# Designing a minibinder for a DUF2789 domain-containing protein

The target is a DUF2789 domain-containing protein from Gammaproteobacteria.

Target sequence: METFQHNLKSLFSQLGLNNTQEYIEQFIAEHRLTEKQSIFDADFWHPAQKQFLRESHDQDSDWCEVVNEFDVLLRARTLSPSE

Starting binder sequence: SPEEEARRRHIRRTAALAYPLAKSVHKALRAGRATEKIVRDFLETFRGIAGLAGDEELYEEARREVEGEKSPLEKARAVRKHIWKLLRRLASLQ

Computed backbone of the complex, before any changes:
């Protein structure tokens, strides 16, 4: 079964991050993006993470939708991934 | 305030219309099935959603990219790009 929460857990794993729900929720709460900020240039990424995110988005990869949805979550006023 | 809550509901409703369109465009791209007609249909639907959001300029940006000399797949990518730009803007306004 393919769900956004499952895919977001996989994305965090791919980025080399803890992929528990608790960690993901805290990450989203602590790393907000404003309208002018790009997810790809955010200062909280390591360079390898930035490159992965850009390449995933620039391809029509399986990751493309997950990255786009994650981008929206980092800007939303709600802090829950299920919103 | 009641006015602020109505605004937030409208934003959520508009986003709820945009997500299925974004998924449909992505599905067409993954299948390699974008044609000129399919792209125009996607763009027409996006026009309606952008209008509900009060962001007709974003629709115009997408339309200009679609009118360029690009393959149907590249045009579909442009439409997808602008749908996600709308979704990001809507999220920031909540």
């Amino acid at each position: 079964m393919e769900t956004f929460q499952h895919n977001l857990k996989s994305l965090f794993s791919q980025l080399g991050l803890n992929n528990t729900q608790e960690y993901i929720e805290q990450f989203i709460a602590e790393h907000r993006l404003t309208e002018k900020q790009s997810i790809f240039d955010a200062d909280f990424w390591h360079p390898a993470q930035k490159q992965f995110l850009r390449e995933s988005h620039d391809q029509d990869s399986d990751w493309c939708e997950v990255v786009n949805e994650f981008d929206v979550l980092l800007r939303a006023r709600t802090l829950s991934p299920s919103e | 305030s009641p006015e602020e809550e109505a605004r937030r509901r409208h934003i959520r409703r508009t986003a709820a219309l945009a997500y299925p369109l974004a998924k449909s465009v992505h599905k067409a791209l993954r299948a390699g099935r974008a044609t000129e007609k399919i792209v125009r249909d996607f763009l027409e639907t996006f026009r309606g959603i952008a209008g509900l959001a009060g962001d007709e300029e974003l629709y115009e940006e997408a339309r200009r990219e679609v009118e360029g000399e690009k393959s149907p797949l590249e045009k579909a990518r442009a439409v997808r790009k602008h749908i996600w730009k709308l979704l990001r803007r809507l999220a920031s306004l909540q």

Every verdict on binding comes from a predicted interface, so structures and outcomes alike are computed, not measured.

## The helical face around target E65 and E69

In round 1, what happens when the binder takes K23→R in helix 1 and W84→F in helix 4?

Result: The variant ranks worse, and the starting design remains the parent sequence. K23 forms salt bridges with target E65 and E69, whereas arginine reaches only E65. Phenylalanine lies against target N68, E69 and V72 as tryptophan does, but with a smaller ring. Either mutation could be responsible.

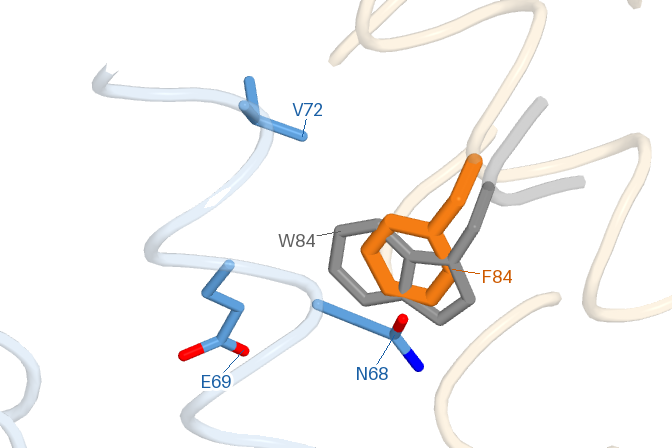
Binder W84→F beside target N68, E69 and V72, with the old side chain gray, the new one orange and target residues blue. Here and below, any dashes link polar atoms that lie close in one sampled model; the discussion ignores those that don't recur across predictions.

How does the binder fare in round 2, with K23→H and, in helix 4, S92→A?

Result: It ranks better, and both mutations enter the parent sequence. Histidine gives up lysine's salt bridges to hydrogen-bond with target E65 and rest against it. S92 grazes target E35 and R75, alanine only R75, and binder R88 gains contact with target V72. A close polar fit may suit position 23, but the two mutations' effects cannot be separated.

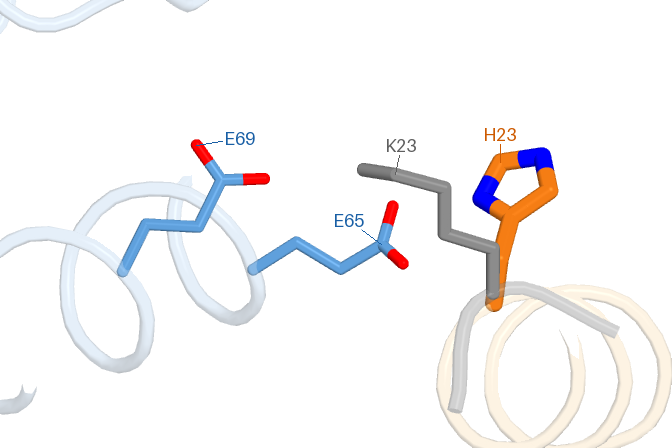
Binder K23→H with target E65 and E69.

Round 3 makes Y19→R in binder helix 1. What does trading a ring for a charge do?

Result: The mutation is predicted to stabilize the complex and is carried forward. Tyrosine only brushes target V72, while arginine lies along target E69 and forms a salt bridge with it. The gain probably comes from giving E69 a positive partner again after the departure of K23.

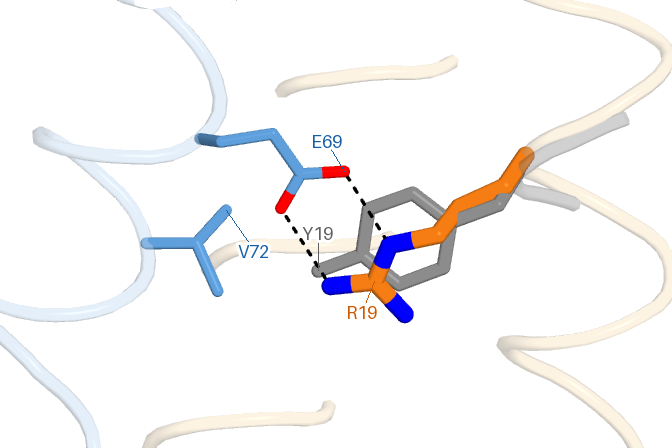
Binder Y19→R with target E69 and V72.

What does binder W84→T do on its own in round 4?

Result: This variant is expected to be a far weaker binder and is dropped. W84 spans target N68, E69 and V72; with threonine, the binder cannot be placed reliably on the target. A short side chain presumably cannot replace the broad surface that the indole ring lays across this helix.

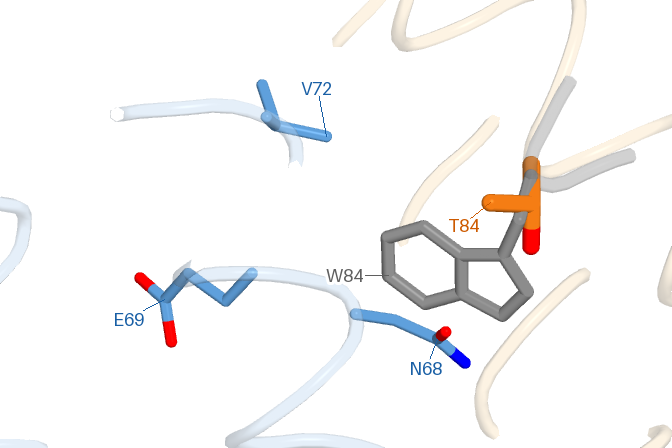
Binder W84→T with target N68, E69 and V72.

## The target's loops and neighboring helix

Round 5 swaps one positive residue for another in binder helix 4. How does R89→K compare?

Result: It ranks about the same, and the parent sequence keeps R89. Arginine forms a salt bridge with E35 in a target loop, while lysine finds no lasting partner. That bridge therefore seems to contribute little.

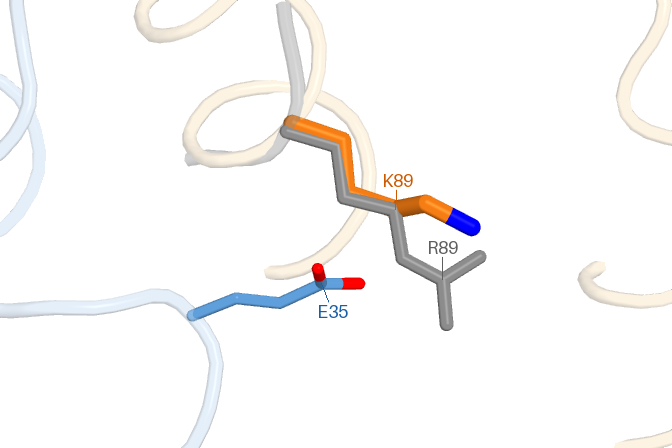
Binder R89→K with target E35.

What follows in round 6, when the binder combines W84→T with A92→Q?

Result: The pair is predicted to destabilize the complex greatly and is set aside. In the parent sequence, W84 covers target N68, E69 and V72, and A92 makes a backbone hydrogen bond with target R77. The variant has no dependable bound arrangement. Since W84→T alone has the same effect, little can be learned about glutamine.

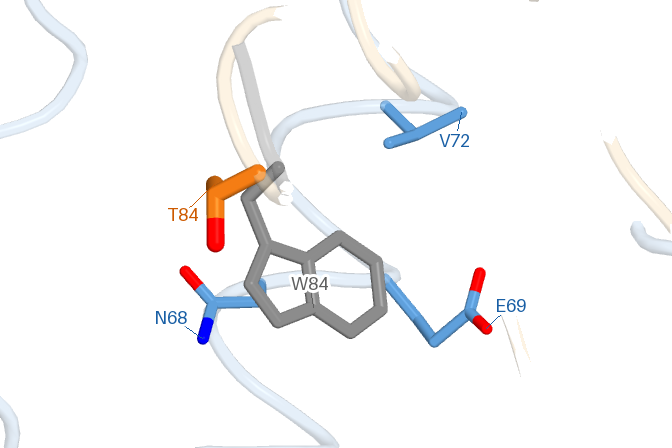
Binder W84→T, overlaid on the parent sequence's pose, with target N68, E69 and V72.

Round 7 brings R13→E and L29→I to binder helix 1. Where does this pair rank?

Result: It ranks better, and both mutations join the parent sequence. Position 13 has no stable contact with the target before or after, and isoleucine leans on target D60 just as leucine does. Binder R77 stops packing against D60 but keeps its salt bridge. These contacts do not explain the gain, and neither mutation can take sole credit.

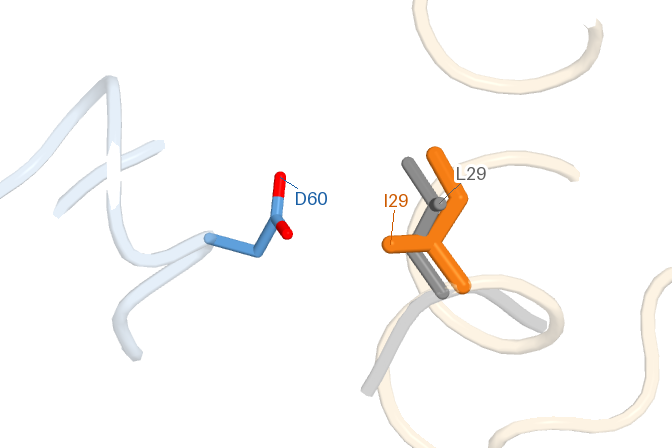
Binder L29→I with target D60.

In round 8, what comes of adding a charge to binder helix 4 with L87→K?

Result: A weaker binder is expected, so L87 stays. Leucine lightly touches target V72, whereas lysine forms a salt bridge with target E69. Binder H26 gains contacts with target D60 and S61, but binder R19 loses its packing against E69, and R89 its bridge to target E35. Lysine may be competing for an acid that R19 already serves.

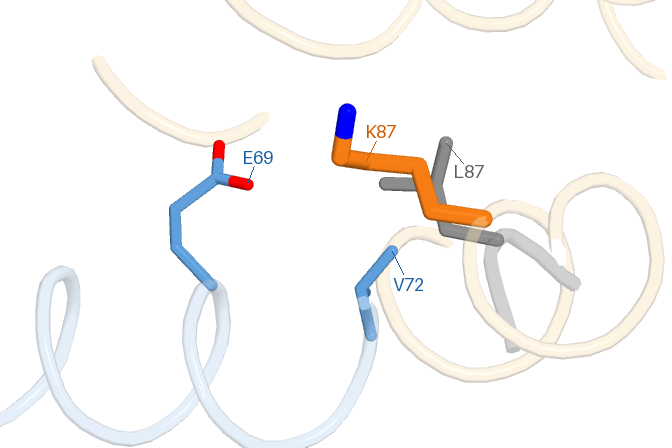
Binder L87→K with target E69 and V72.

## The stretch from target D60 to R75

Round 9 alters binder helices 1 and 4 together. What is the effect of H26→R with R88→Y?

Result: The variant ranks far worse and is discarded. R26 retains histidine's packing against target C64 and E65, adding a salt bridge to D62 and a hydrogen bond to the S61 backbone. Y88 still covers target D71, V72 and R75, but replaces the D71 salt bridge with hydrogen bonds to N68 and D71. Elsewhere, binder R30 loses contact with target S61, and binder R80 and R89 lose their bridges to target D60 and E35. The losses may outweigh the gains, though neither mutation is isolated.

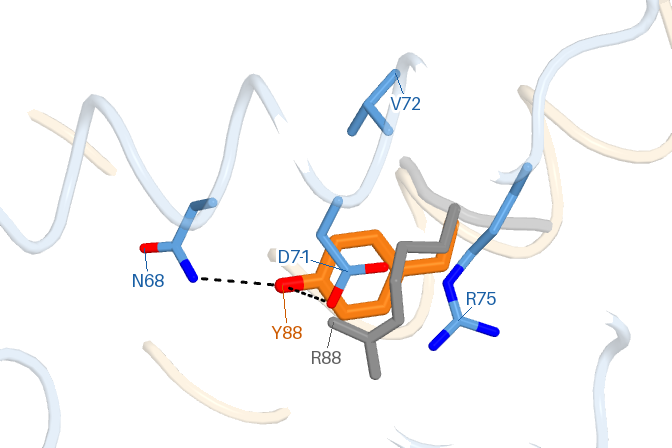
Binder R88→Y with target N68, D71, V72 and R75.

How does the single binder mutation H26→K perform in round 10?

Result: It is predicted to destabilize the complex severely, and H26 is retained. Lysine keeps contact with target E65 and adds a salt bridge there, but leaves C64. Binder R30 also stops resting on target D60 and S61. Even beside an acidic patch, a long positive side chain may do harm by unsettling its neighbor one helical turn away.

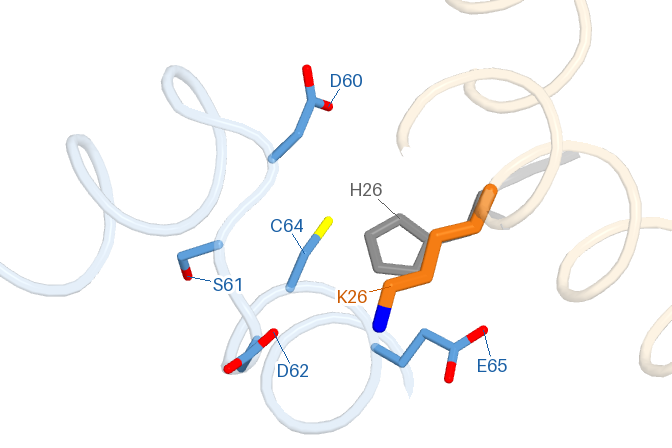
Binder H26→K with target D60, S61, D62, C64 and E65.

What about round 11, where L87→I changes the branching of a binder side chain?

Result: The ranking is essentially unchanged, as is the parent sequence. Isoleucine sits more fully against target V72 than leucine does, and binder R7 is no longer near the like charge of target R77. Neither change brings a clear benefit. Position 87 appears to accept either hydrophobic residue more readily than lysine.

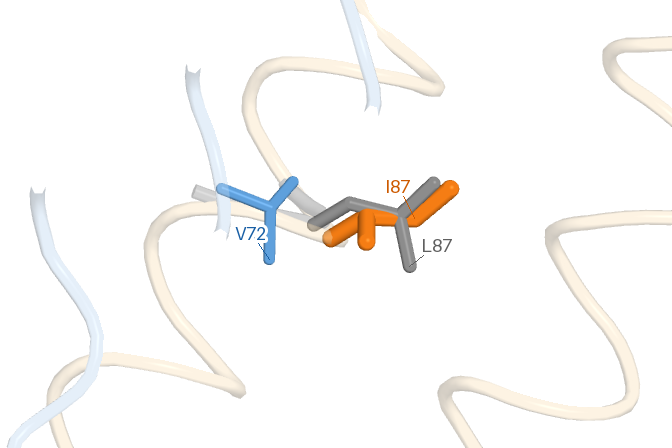
Binder L87→I with target V72.

In round 12, how does binder helix 4 respond to W84→G and L93→D?

Result: The variant is expected to be a much weaker binder, and neither mutation is kept. Glycine removes the side chain that covers target N68, E69 and V72, while aspartate replaces a leucine that only skims target R77. No reliable pose emerges. Losing tryptophan is the likelier cause, given round 4, but L93→D may contribute.

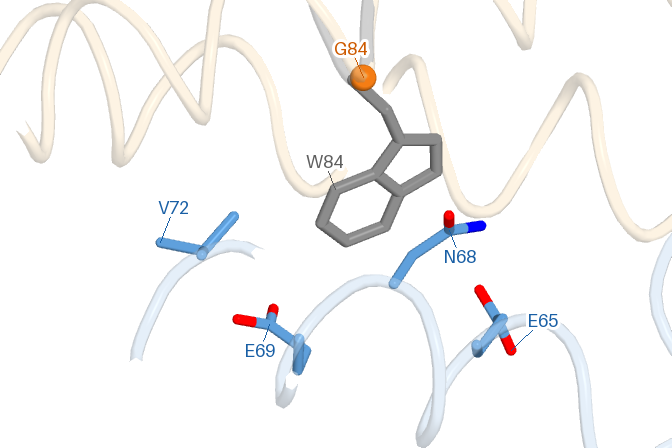
Binder W84→G, overlaid on the parent sequence's pose, with target E65, N68, E69 and V72.

Round 13 pairs A22→I in binder helix 1 with R77→G in helix 4. What happens?

Result: The pair ranks far worse and is left behind. In the parent sequence, A22 just reaches target E65, and binder R77 forms a salt bridge with target D60. The variant's placement is too uncertain to assign contacts. Crowding by isoleucine, loss of the bridge and glycine's tendency to loosen helices are all possible causes.

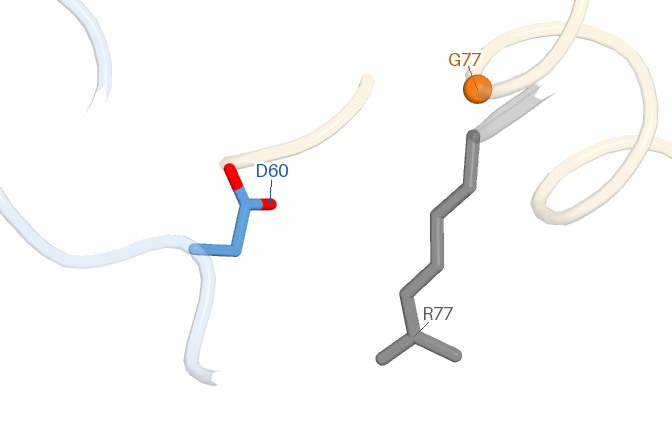
Binder R77→G with target D60.

What does R30→G, in binder helix 1, do in round 14?

Result: The mutation is predicted to destabilize the complex, so R30 remains. Arginine hydrogen-bonds to the backbone of target D60, lies against D60 and S61, and forms a salt bridge with D62. Glycine maintains none of these contacts, which suggests that the long, charged side chain helps hold this acidic loop.

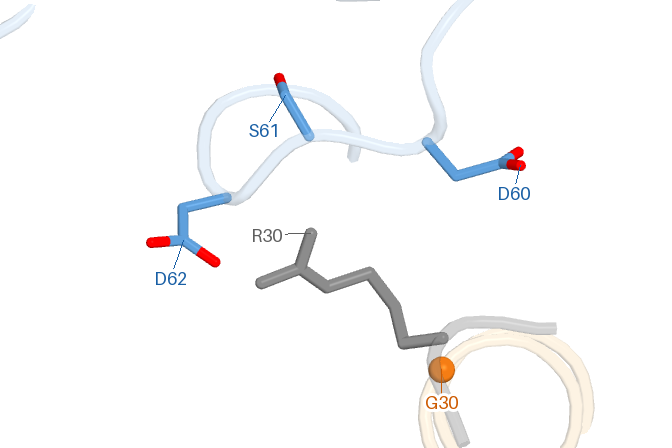
Binder R30→G with target D60, S61 and D62.

## The patch around target V72 and A76

In round 15, where do binder mutations R19→K and A91→Y leave the design?

Result: It ranks far worse, and the parent sequence stands. K19 gives up arginine's packing and salt bridge with target E69 for a hydrogen bond to the backbone of target E83. In helix 4, Y91 keeps contact with target A76 and adds V72, but loses alanine's backbone-to-backbone hydrogen bond with target R77. Binder H26 gains contact with target D60. Either mutation's losses could account for the drop.

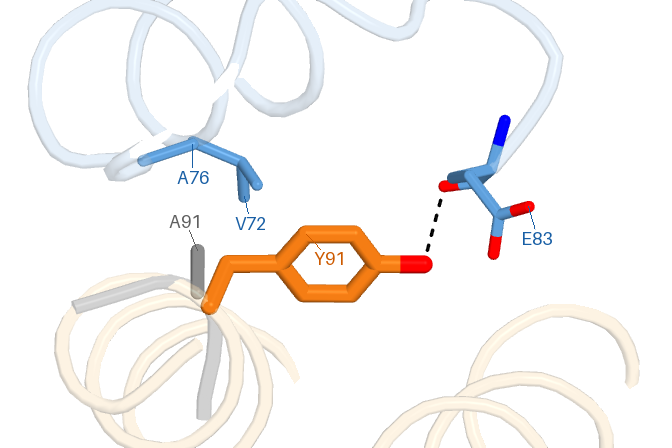
Binder A91→Y with target V72, A76 and E83.

How do R88→N and A91→V, both in binder helix 4, fare in round 16?

Result: Together they are expected to give a weaker binder and are not adopted. Asparagine still touches target R75, but trades the D71 salt bridge for a hydrogen bond and loses packing against D71 and V72. Valine preserves alanine's contacts and adds target V72 and R75, while binder H26 again reaches target D60. Losing R88's reach and charge is a plausible cause, as is extra bulk at position 91.

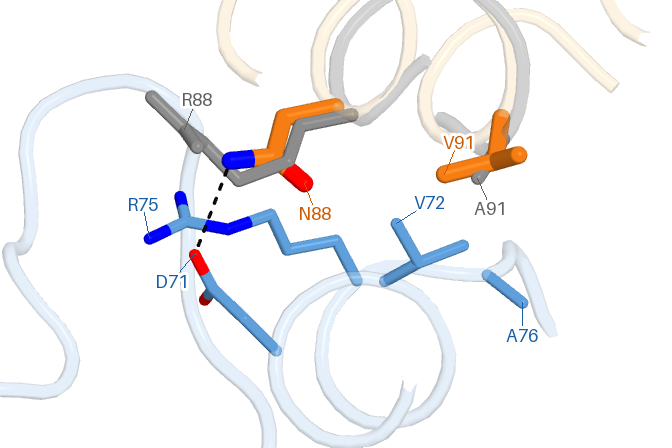
Binder A91→V and R88→N with target D71, V72, R75 and A76.

## The junction of loop and helix at target C64

Round 17 puts an amide into binder helix 1. What does H26→Q change?

Result: Predicted binding stays about level, and the parent sequence keeps histidine. Glutamine remains against target E65, leaves C64 and hydrogen-bonds to the backbone of target D60 and S61. Since lysine also leaves C64, that loss alone is unlikely to explain round 10. Position 26 seems to prefer a largely neutral polar residue to a positive one.

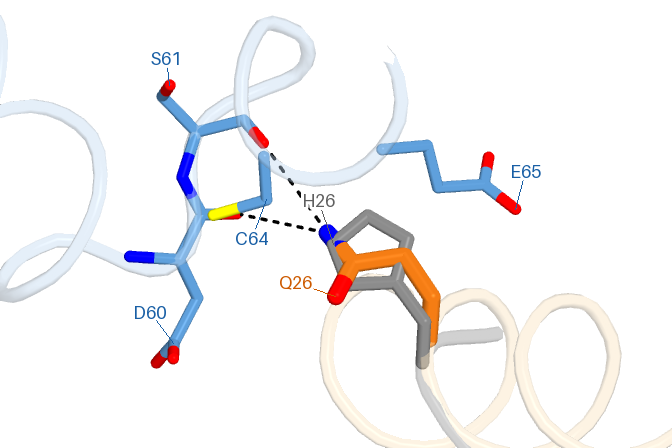
Binder H26→Q with target D60, S61, C64 and E65.

What is the outcome of round 18, with R12→K in binder helix 1 and R80→Y in helix 4?

Result: The variant ranks about even with the parent sequence and does not replace it. Neither residue at position 12 makes a lasting target contact. Y80 exchanges arginine's salt bridge with target D60 for packing against C64 and a hydrogen bond to N68. Binder H26 also gains hydrogen bonds to the backbone of target D60 and S61, so the new contacts may offset the lost bridge.

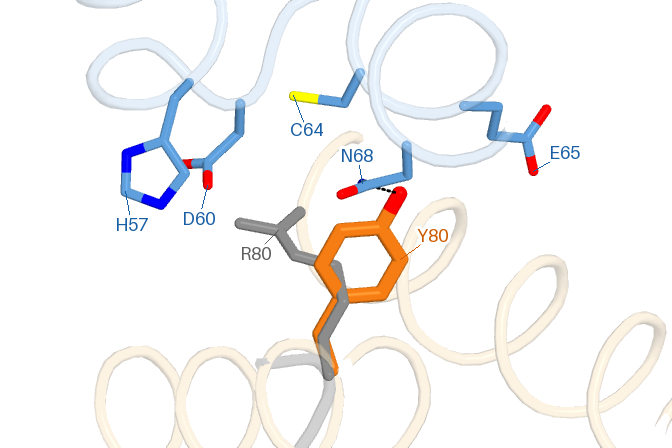
Binder R80→Y with target H57, D60, C64, E65 and N68.

## The interface as a whole

The best design is the parent sequence established in round 7. It carries R13→E, Y19→R, K23→H, L29→I and S92→A, ranks far better than the start, and has a confidently predicted interface.

Final binder sequence: SPEEEARRRHIRETAALARPLAHSVHKAIRAGRATEKIVRDFLETFRGIAGLAGDEELYEEARREVEGEKSPLEKARAVRKHIWKLLRRLAALQ

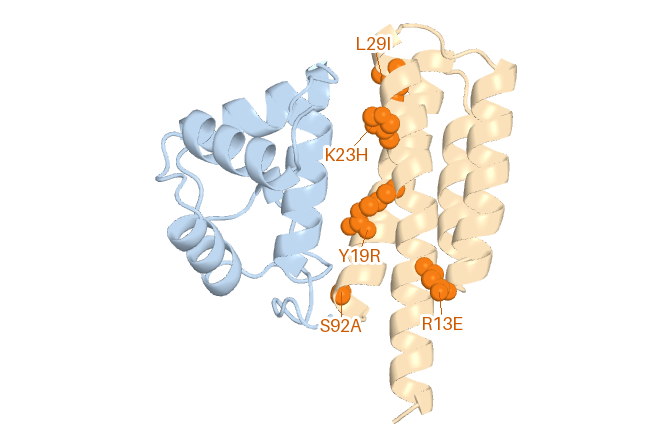
The final complex, with the target pale blue, the binder pale orange and side chains that differ from the start shown as orange spheres.

The predictions favor a binder that presents two helices to this largely acidic surface. On helix 4, the clearest preference is for tryptophan at position 84, spread across target N68, E69 and V72. They also favor keeping binder R77 beside target D60, R88 beside target D71, and a small alanine at 91 where the two backbones meet, although this evidence comes from paired mutations. Position 87 suits leucine or isoleucine, while 80 appears to tolerate tyrosine and 89 lysine.

On helix 1, the predictions favor arginine at 19 for target E69 and at 30 for the target's D60–D62 loop. Between them, histidine at 23 and histidine or glutamine at 26 fit against target E65. H23 arrives together with A92, and I29 with E13, so their individual value is unresolved.

The predictions argue against shrinking W84, removing the R30 side chain, or placing lysine at 26 or 87. Positive charge seems to help only where it reaches a target acid without disturbing its neighbors' contacts.